Substitutions in a minibinder against Caballeronia glebae glutaredoxin 2

The target was glutaredoxin 2 from Caballeronia glebae, possibly a single domain of the full protein. Its site centred on a strand running from Val38 to Asp42, with charged helix residues and several loops nearby.

Target sequence: MTSVSGAPFVLYGRAWCHLCGDMRAELEPIAARHGLGVEWIDIDEDPLLEARYDERVPVLTLDGVELCQYRLDARAVHAALGARRP

Starting binder, 93 residues: GEILTVRLRKRRREKRRARRLPEGYRLVREITVKVRREDLPEAIKRLLRRVGGSNAEEAYEDYSGADEIEEDEDGNTILYFLDGRSLYEVRIQ

Backbone model:
């Protein structure tokens, strides 16, 4: 699934998922500092996403490229931001 | 242009009747973007279409309005669109 223009971060998660909430809270200030939008998607609302991400959530992507799962990897996020075209 | 934050939240009804929106609706998708004020109408339509809110997009486009319009504590506008079991909340700040 491709991201919405202006929201290049996509975080795949579930309701009632502690790790998903933690990653979302950690990502928000980073995204805000870079002026980038964030999309959060509950995978249980889409059978294709559930099939792809079941047992793997939370999964964070930037511009469609998976950066980390389970816990935010700040180094991976900042490296990806640094490599991002302006 | 002025840069605004648009936060669209798509919710699904969990309970048969809520006393007040968005009570009784579970968050299932949220998109936050920054847009220029002059791009705001198209950005809202685009976000609504992306999350499957074509009826909400149509209502916004023809200016028949949201089902509810509220302000948060900071004076930011919140639009609510009801569509079956889905609730689309558009917050502009």
């Amino acid at each position: 699934m491709t991201s919405v223009s202006g929201a290049p971060f996509v975080l795949y998660g579930r309701a009632w998922c502690h790790l998903c909430g933690d990653m979302r809270a950690e990502l928000e200030p980073i995204a805000a500092r870079h002026g980038l939008g964030v999309e959060w998607i509950d995978i249980d609302e889409d059978p294709l996403l559930e099939a792809r991400y079941d047992e793997r959530v939370p999964v964070l992507t930037l511009d469609g490229v998976e950066l980390c799962q389970y816990r935010l990897d700040a180094r991976a996020v900042h490296a990806a931001l640094g490599a991002r075209r302006p | 242009g002025e840069i605004l934050t648009v936060r669209l939240r798509k919710r699904r009804r969990e309970k048969r009747r809520a006393r007040r929106l968005p009570e009784g609706y579970r968050l299932v998708r949220e998109i936050t973007v920054k847009v220029r004020r002059e791009d705001l109408p198209e950005a809202i339509k685009r976000l609504l279409r992306r999350v499957g809110g074509s009826n909400a997009e149509e209502a916004y486009e023809d200016y028949s309005g949201a089902d509810e319009i509220e302000e948060d504590e900071d004076g930011n506008t919140i639009l609510y669109f009801l569509d079956g079991r889905s609730l689309y909340e558009v917050r502009i700040q």

The binder's second strand lay alongside the target strand, with backbone hydrogen bonds from binder Val28, Glu30 and Thr32 to target Asp42, Trp40 and Val38, respectively. Salt bridges surrounded this pairing, most of them joining binder arginines to target Glu39, Asp42 and Glu45. All structures and binding outcomes here were computed, and none was tested by experiment. Each mutant was made from the running best and compared with it, and every substitution was in the binder.

1. Glu58→Lys improved predicted binding. Position 58, in the binder's second helix, had no lasting contact with the target as either residue, so the contacts did not explain the gain. A more positive binder may have suited the acidic site at long range. Lys58 was carried forward.

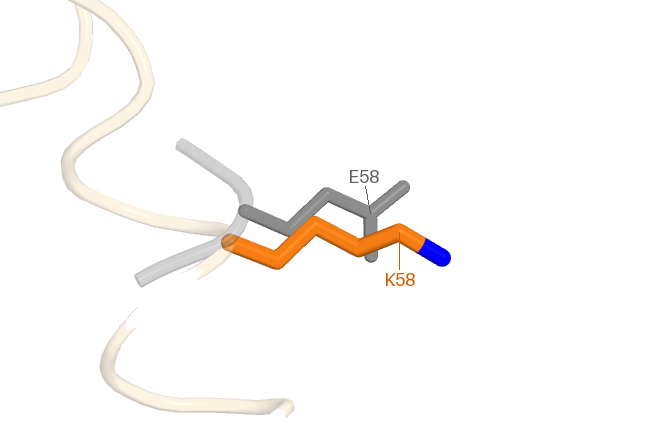
Glu58→Lys, with no target residue near enough to draw; close-ups show the old side chain in gray, the new one in orange and target residues in blue. Dashes in these pictures mark polar contacts in a single prediction; the description keeps to bonds found in a majority of the models.

2. Thr32→Met + Lys34→Pro also improved predicted binding. Both lay in the pairing strand. Met32 kept the backbone hydrogen bond to target Val38 and added side-chain packing against target Glu28 and Val38. Lys34 had only grazed target Ala32 and Gly35, whereas Pro34 rested against target Gly35 and Leu36. Closer nonpolar contact at this end of the strand probably helped, although the two contributions could not be separated. The pair entered the running best.

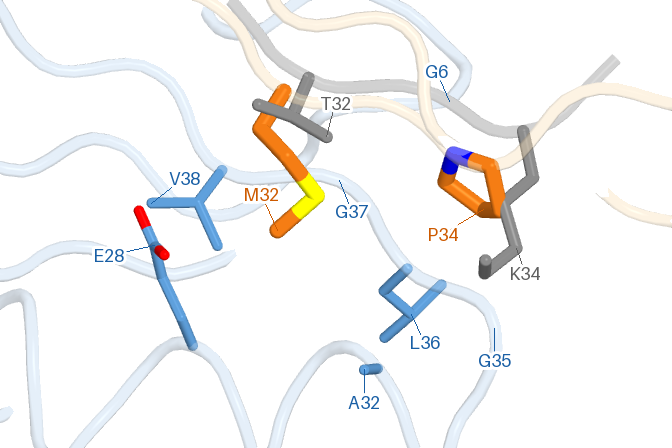
Thr32→Met + Lys34→Pro, with target Glu28, Gly35, Leu36 and Val38.

3. With Arg29→Leu, predicted binding was greatly reduced. Arg29, in the pairing strand, had formed a salt bridge with target Glu39. Leucine, shorter and uncharged, only brushed target Glu39, Trp40 and Ile41, and binder Val33 also lost its packing on target Ala7. The mutant seemed to have given up a charge pair for almost no hydrophobic contact. Arg29 was retained.

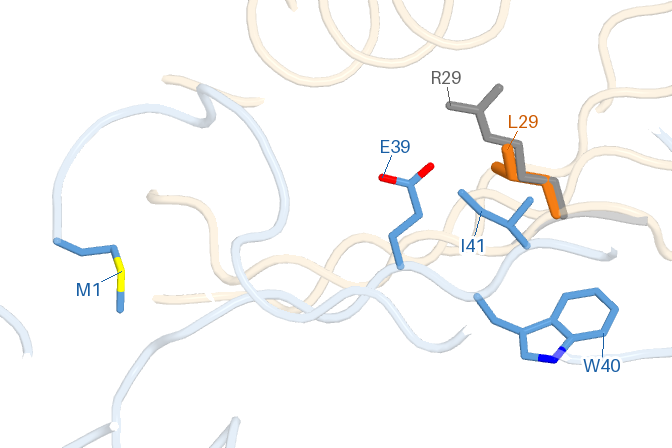
Arg29→Leu, with target Glu39, Trp40 and Ile41.

4. Glu30→Asp + Pro34→Asp sharply reduced predicted binding. Binder Glu30 had bridged to target Arg24 and met target Trp40 through both backbone and side chain, while Pro34 had packed on the target's Gly35–Leu36 loop. The mutant could not be placed reliably on the target, so its contacts were unknown. Aspartate may have been too short at 30 or too polar at 34. Neither was kept.

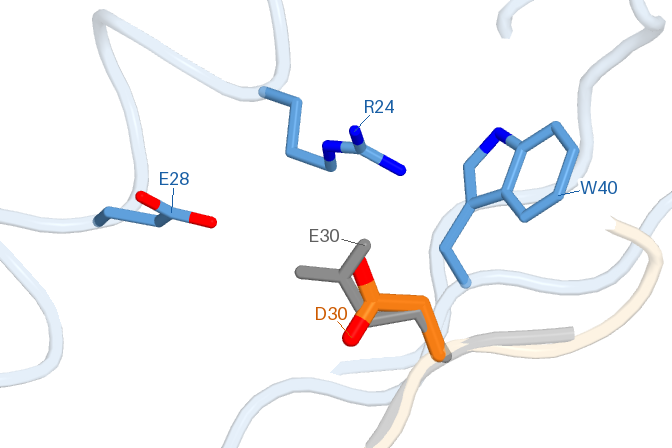
Glu30→Asp, with target Arg24, Glu28 and Trp40.

5. Arg29→Ile reduced predicted binding. The salt bridge to target Glu39 disappeared, and isoleucine made only glancing contact with target Glu39 and Trp40. Binder Arg50 gained packing on target Ser5, which evidently did not compensate. Branched side chains generally suit strands, but this position appeared to need more than strand preference, and Arg29 stayed.

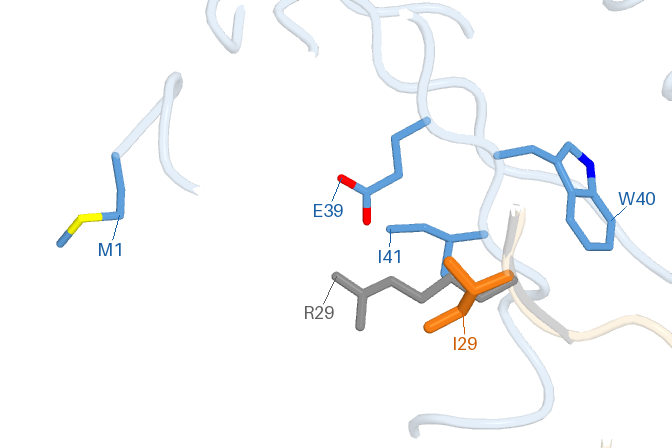
Arg29→Ile, with target Glu39, Trp40 and Ile41.

6. For Met32→Glu + Leu47→Val, predicted binding was much reduced. Glu32 held the backbone bond to target Val38 but lost methionine's packing and put a negative charge beside target Glu28. A salt bridge that the running best made from binder Arg7 to target Glu28 also vanished, while binder Glu30 no longer sat close to that residue. Position 47, in the first helix, had no stable target contact either way. Repulsion at 32 was the likelier cause, though this pair alone could not establish it. Both were dropped.

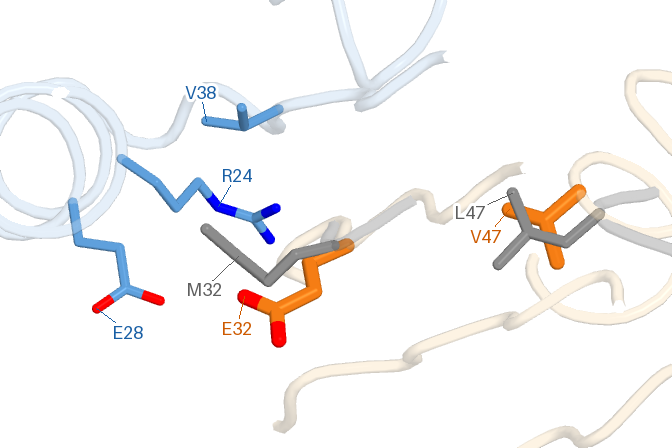
Met32→Glu + Leu47→Val, with target Arg24, Glu28 and Val38.

7. Val28→Asn + Met32→Ser brought a large reduction in predicted binding. Asn28 preserved valine's backbone bond to target Asp42 and its packing on target Glu45, and added a hydrogen bond to Glu45. Binder Arg12, however, lost its salt bridge to that glutamate. Ser32 kept its backbone bond but no longer packed on target Glu28 or Val38. The new hydrogen bond apparently did not offset these losses, and the pair was discarded.

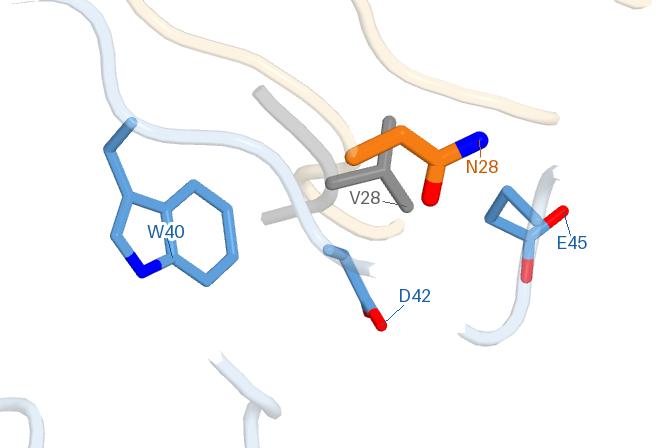
Val28→Asn, with target Trp40, Asp42 and Glu45.

8. Leu27→Ile + Arg29→Lys reduced predicted binding. Ile27 packed on target Trp40 as leucine had. Lys29 lay against target Ile41 without forming the salt bridge to target Glu39, and binder Met32 lost its packing on target Val38. Positive charge alone thus did not preserve the bridge, perhaps because it needed arginine's longer reach and broad guanidinium group. A cost from Ile27 could not be excluded, and neither substitution was adopted.

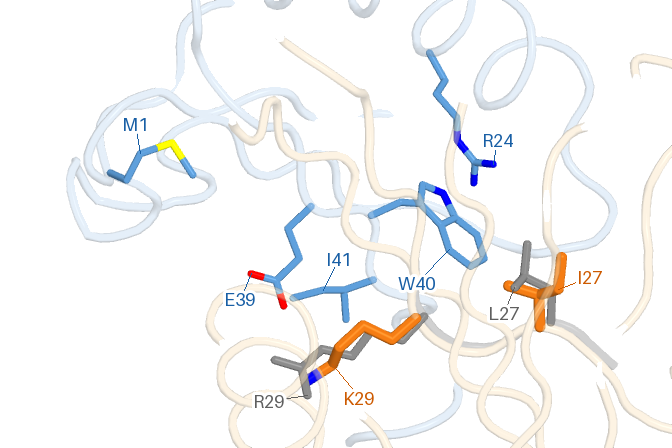
Leu27→Ile + Arg29→Lys, with target Glu39, Trp40 and Ile41.

9. After Arg26→Gly + Pro34→Lys, predicted binding was strongly reduced. Arg26 had bridged to target Asp42 and Glu45, and Pro34 had packed on target Gly35 and Leu36. Neither replacement held a contact, and binder Met32 lost its packing on target Glu28 and Val38. Both ends of the pairing strand had probably loosened, with glycine's flexibility a possible further cost. The running best stood.

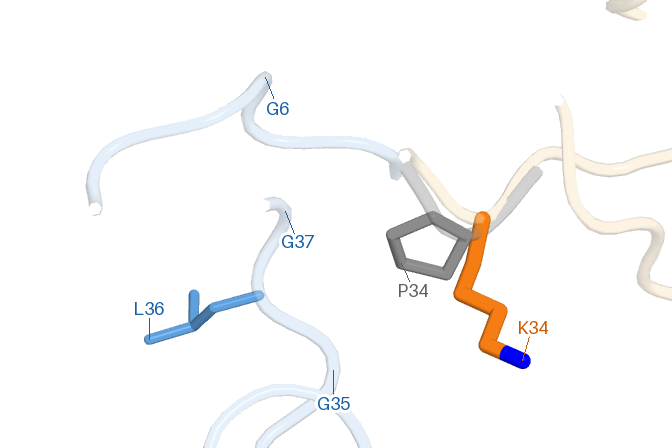
Pro34→Lys, with target Gly35, Leu36 and Gly37.

10. Glu30→Leu greatly reduced predicted binding. No dependable bound arrangement emerged, so leucine's contacts could not be read. Glu30 had sat near the like charge of target Glu28, but it had also paired with target Arg24, which leucine cannot do. This single substitution suggested that the salt bridge was worth more than relief from the repulsion. Glu30 remained.

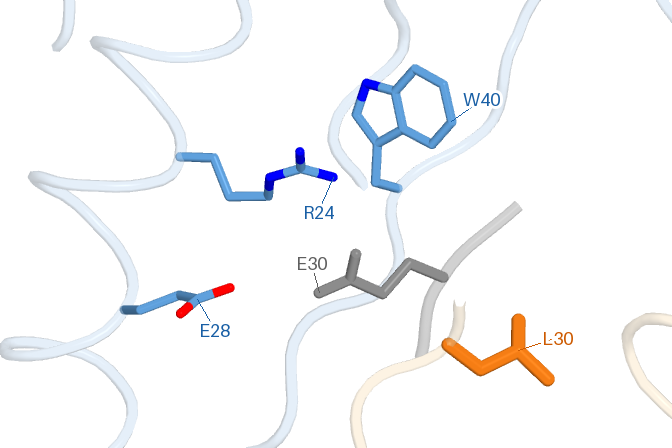
Glu30→Leu laid onto the earlier design's pose, with target Arg24, Glu28 and Trp40.

11. Predicted binding was reduced by Arg26→Ala + Val28→Leu. Leu28 reproduced valine's backbone bond to target Asp42 and its packing on target Glu45. Ala26 had no persistent contact, leaving both acids without their bridges from this position. As in mutant 9, the loss of Arg26 was a plausible cause, but it was again not isolated. The pair was set aside.

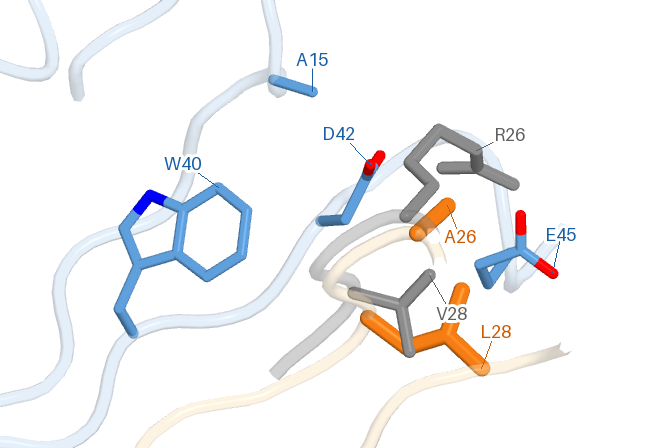
Arg26→Ala + Val28→Leu, with target Ala15, Trp40, Asp42 and Glu45.

12. Met32→Glu on its own left predicted binding far reduced. The backbone bond to target Val38 survived, but packing gave way to a like-charge approach to target Glu28, and binder Arg7 again lost its bridge to that residue. This substitution was therefore enough to produce a large loss like that of mutant 6 without Leu47→Val. It was not kept.

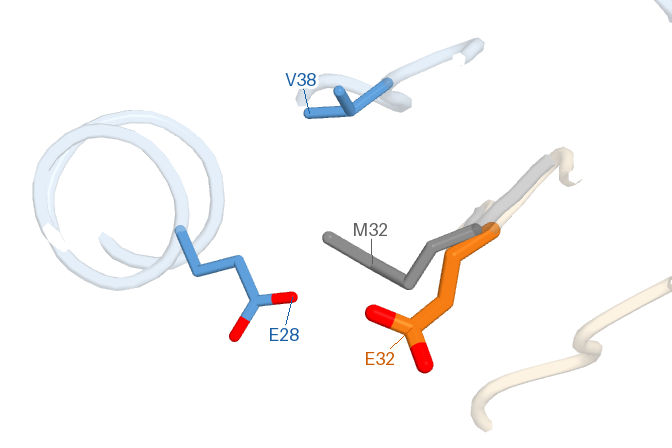
Met32→Glu, with target Glu28 and Val38.

13. Met32→Ile + Gly84→Ser improved predicted binding. Ile32 retained the backbone bond to target Val38 and the packing on target Glu28, although methionine's packing on Val38 was gone. Position 84, in a binder loop, had no regular target contact before or after. The contacts did not account for the gain. Isoleucine's β-branching may have steadied the strand, or serine may have stiffened the loop. Both joined the running best.

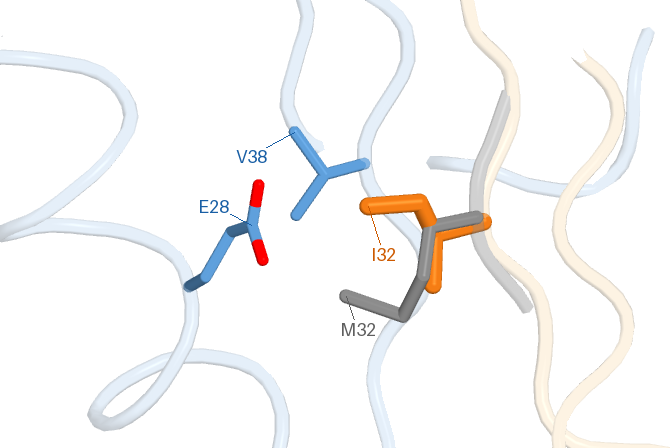
Met32→Ile, with target Glu28 and Val38.

14. Arg7→Gln + Glu30→Trp reduced predicted binding by a wide margin. Gln7, in the binder's first strand, lost arginine's salt bridge to target Glu28. Trp30 kept the backbone bond to target Trp40 and packed on target Arg24, Val38 and Trp40, but gave up the bridge to Arg24. The binder shifted on the target, and its Ile32 came away from target Glu28. Aromatic bulk seemed a poor exchange for the charge pairs, and both substitutions were rejected.

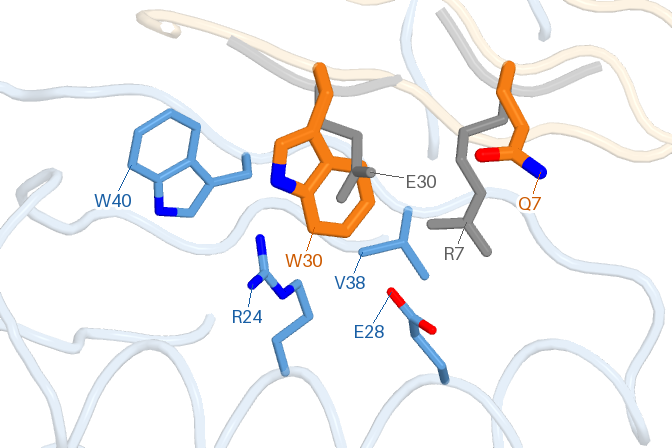
Arg7→Gln + Glu30→Trp, with target Arg24, Glu28, Val38 and Trp40.

15. Arg12→Asn left predicted binding essentially unchanged. At this first-strand position, a salt bridge to target Glu45 became a hydrogen bond to the same residue. A neutral polar partner appeared sufficient, possibly because binder Arg26 also supplied positive charge there. The running best kept Arg12.

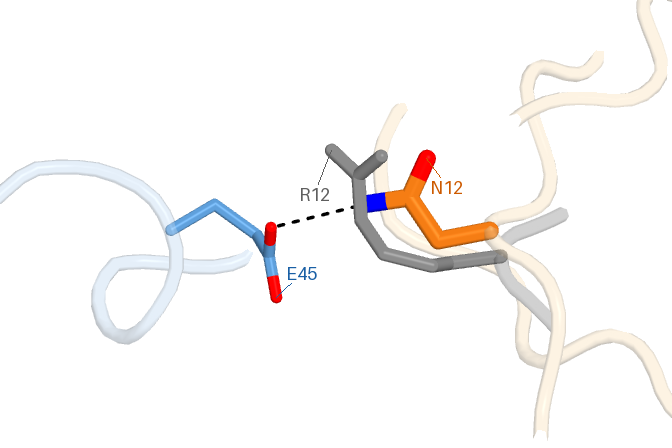
Arg12→Asn, with target Glu45.

16. With Arg12→Lys + Arg50→Tyr, predicted binding was about the same. Lys12 maintained the salt bridge to target Glu45 and packed against it. In the first helix, Arg50 had packed on target Val4 and bridged to target Glu39, whereas Tyr50 packed on target Ser5 and Glu39 and hydrogen-bonded to the latter. Both acids kept a partner, which may explain the tolerance, though offsetting effects were possible. Neither was carried forward.

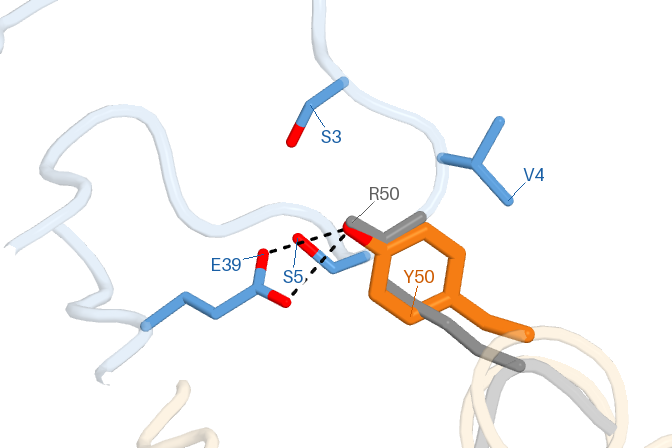
Arg50→Tyr, with target Val4, Ser5 and Glu39.

17. Leu27→Pro + Leu47→Lys reduced predicted binding. Leu27 had packed on target Trp40, while proline only skimmed target Ala15, Trp40 and Asp42. Lys47 made a new hydrogen bond to the backbone of target Gly6, and binder Arg50 moved its packing from target Val4 to Gly6. Weaker packing on the tryptophan and proline's poor fit within a strand may have outweighed the new bond. The pair was not taken up.

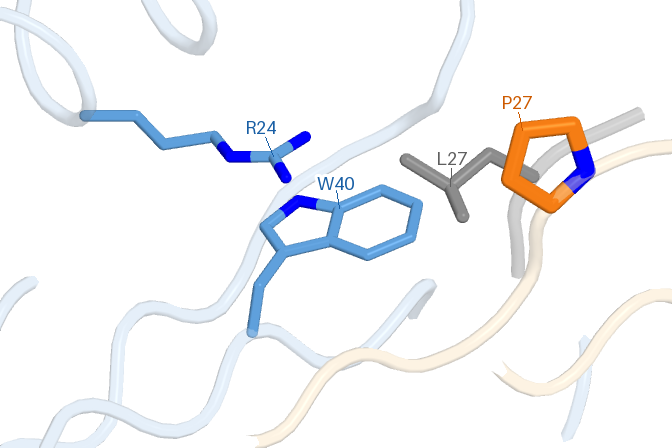
Leu27→Pro, with target Arg24 and Trp40.

Mutant 13 was the best design overall, differing from the start by Thr32→Ile + Lys34→Pro + Glu58→Lys + Gly84→Ser. Its predicted binding was greatly improved over the starting binder, and its interface was modelled with confidence.

Final binder: GEILTVRLRKRRREKRRARRLPEGYRLVREIIVPVRREDLPEAIKRLLRRVGGSNAEKAYEDYSGADEIEEDEDGNTILYFLDSRSLYEVRIQ

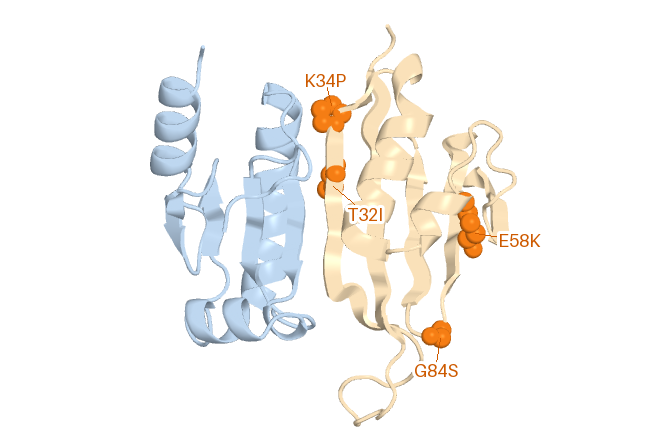
The final complex, with the target in pale blue, the binder in pale orange and side chains that differ from the start as orange spheres.

For this target, the predictions favored a binder strand paired through positions 28, 30 and 32 with the backbone of target Asp42, Trp40 and Val38, and flanked by matching charges. Single substitutions gave the firmest support to binder Arg29 facing target Glu39 and binder Glu30 facing target Arg24. Binder Arg26, against target Asp42 and Glu45, and Arg7, against target Glu28, also looked useful, though each was changed only in pairs.

Nonpolar side chains were favored at binder position 27, on target Trp40, and at 32, where isoleucine or methionine packed on target Glu28. Pro34 accompanied a gain, but its loop contacts were not evident in the final model. Binder positions 12 and 50 appeared more permissive, accepting replacements that still bonded to target Glu45 and Glu39, and Lys58 helped without direct contact. The predictions argued against an acid at 32, aliphatic replacements at 29 or 30, and probably proline at 27. Keeping the backbone pairing was not enough when the surrounding charge pairs and packing were lost.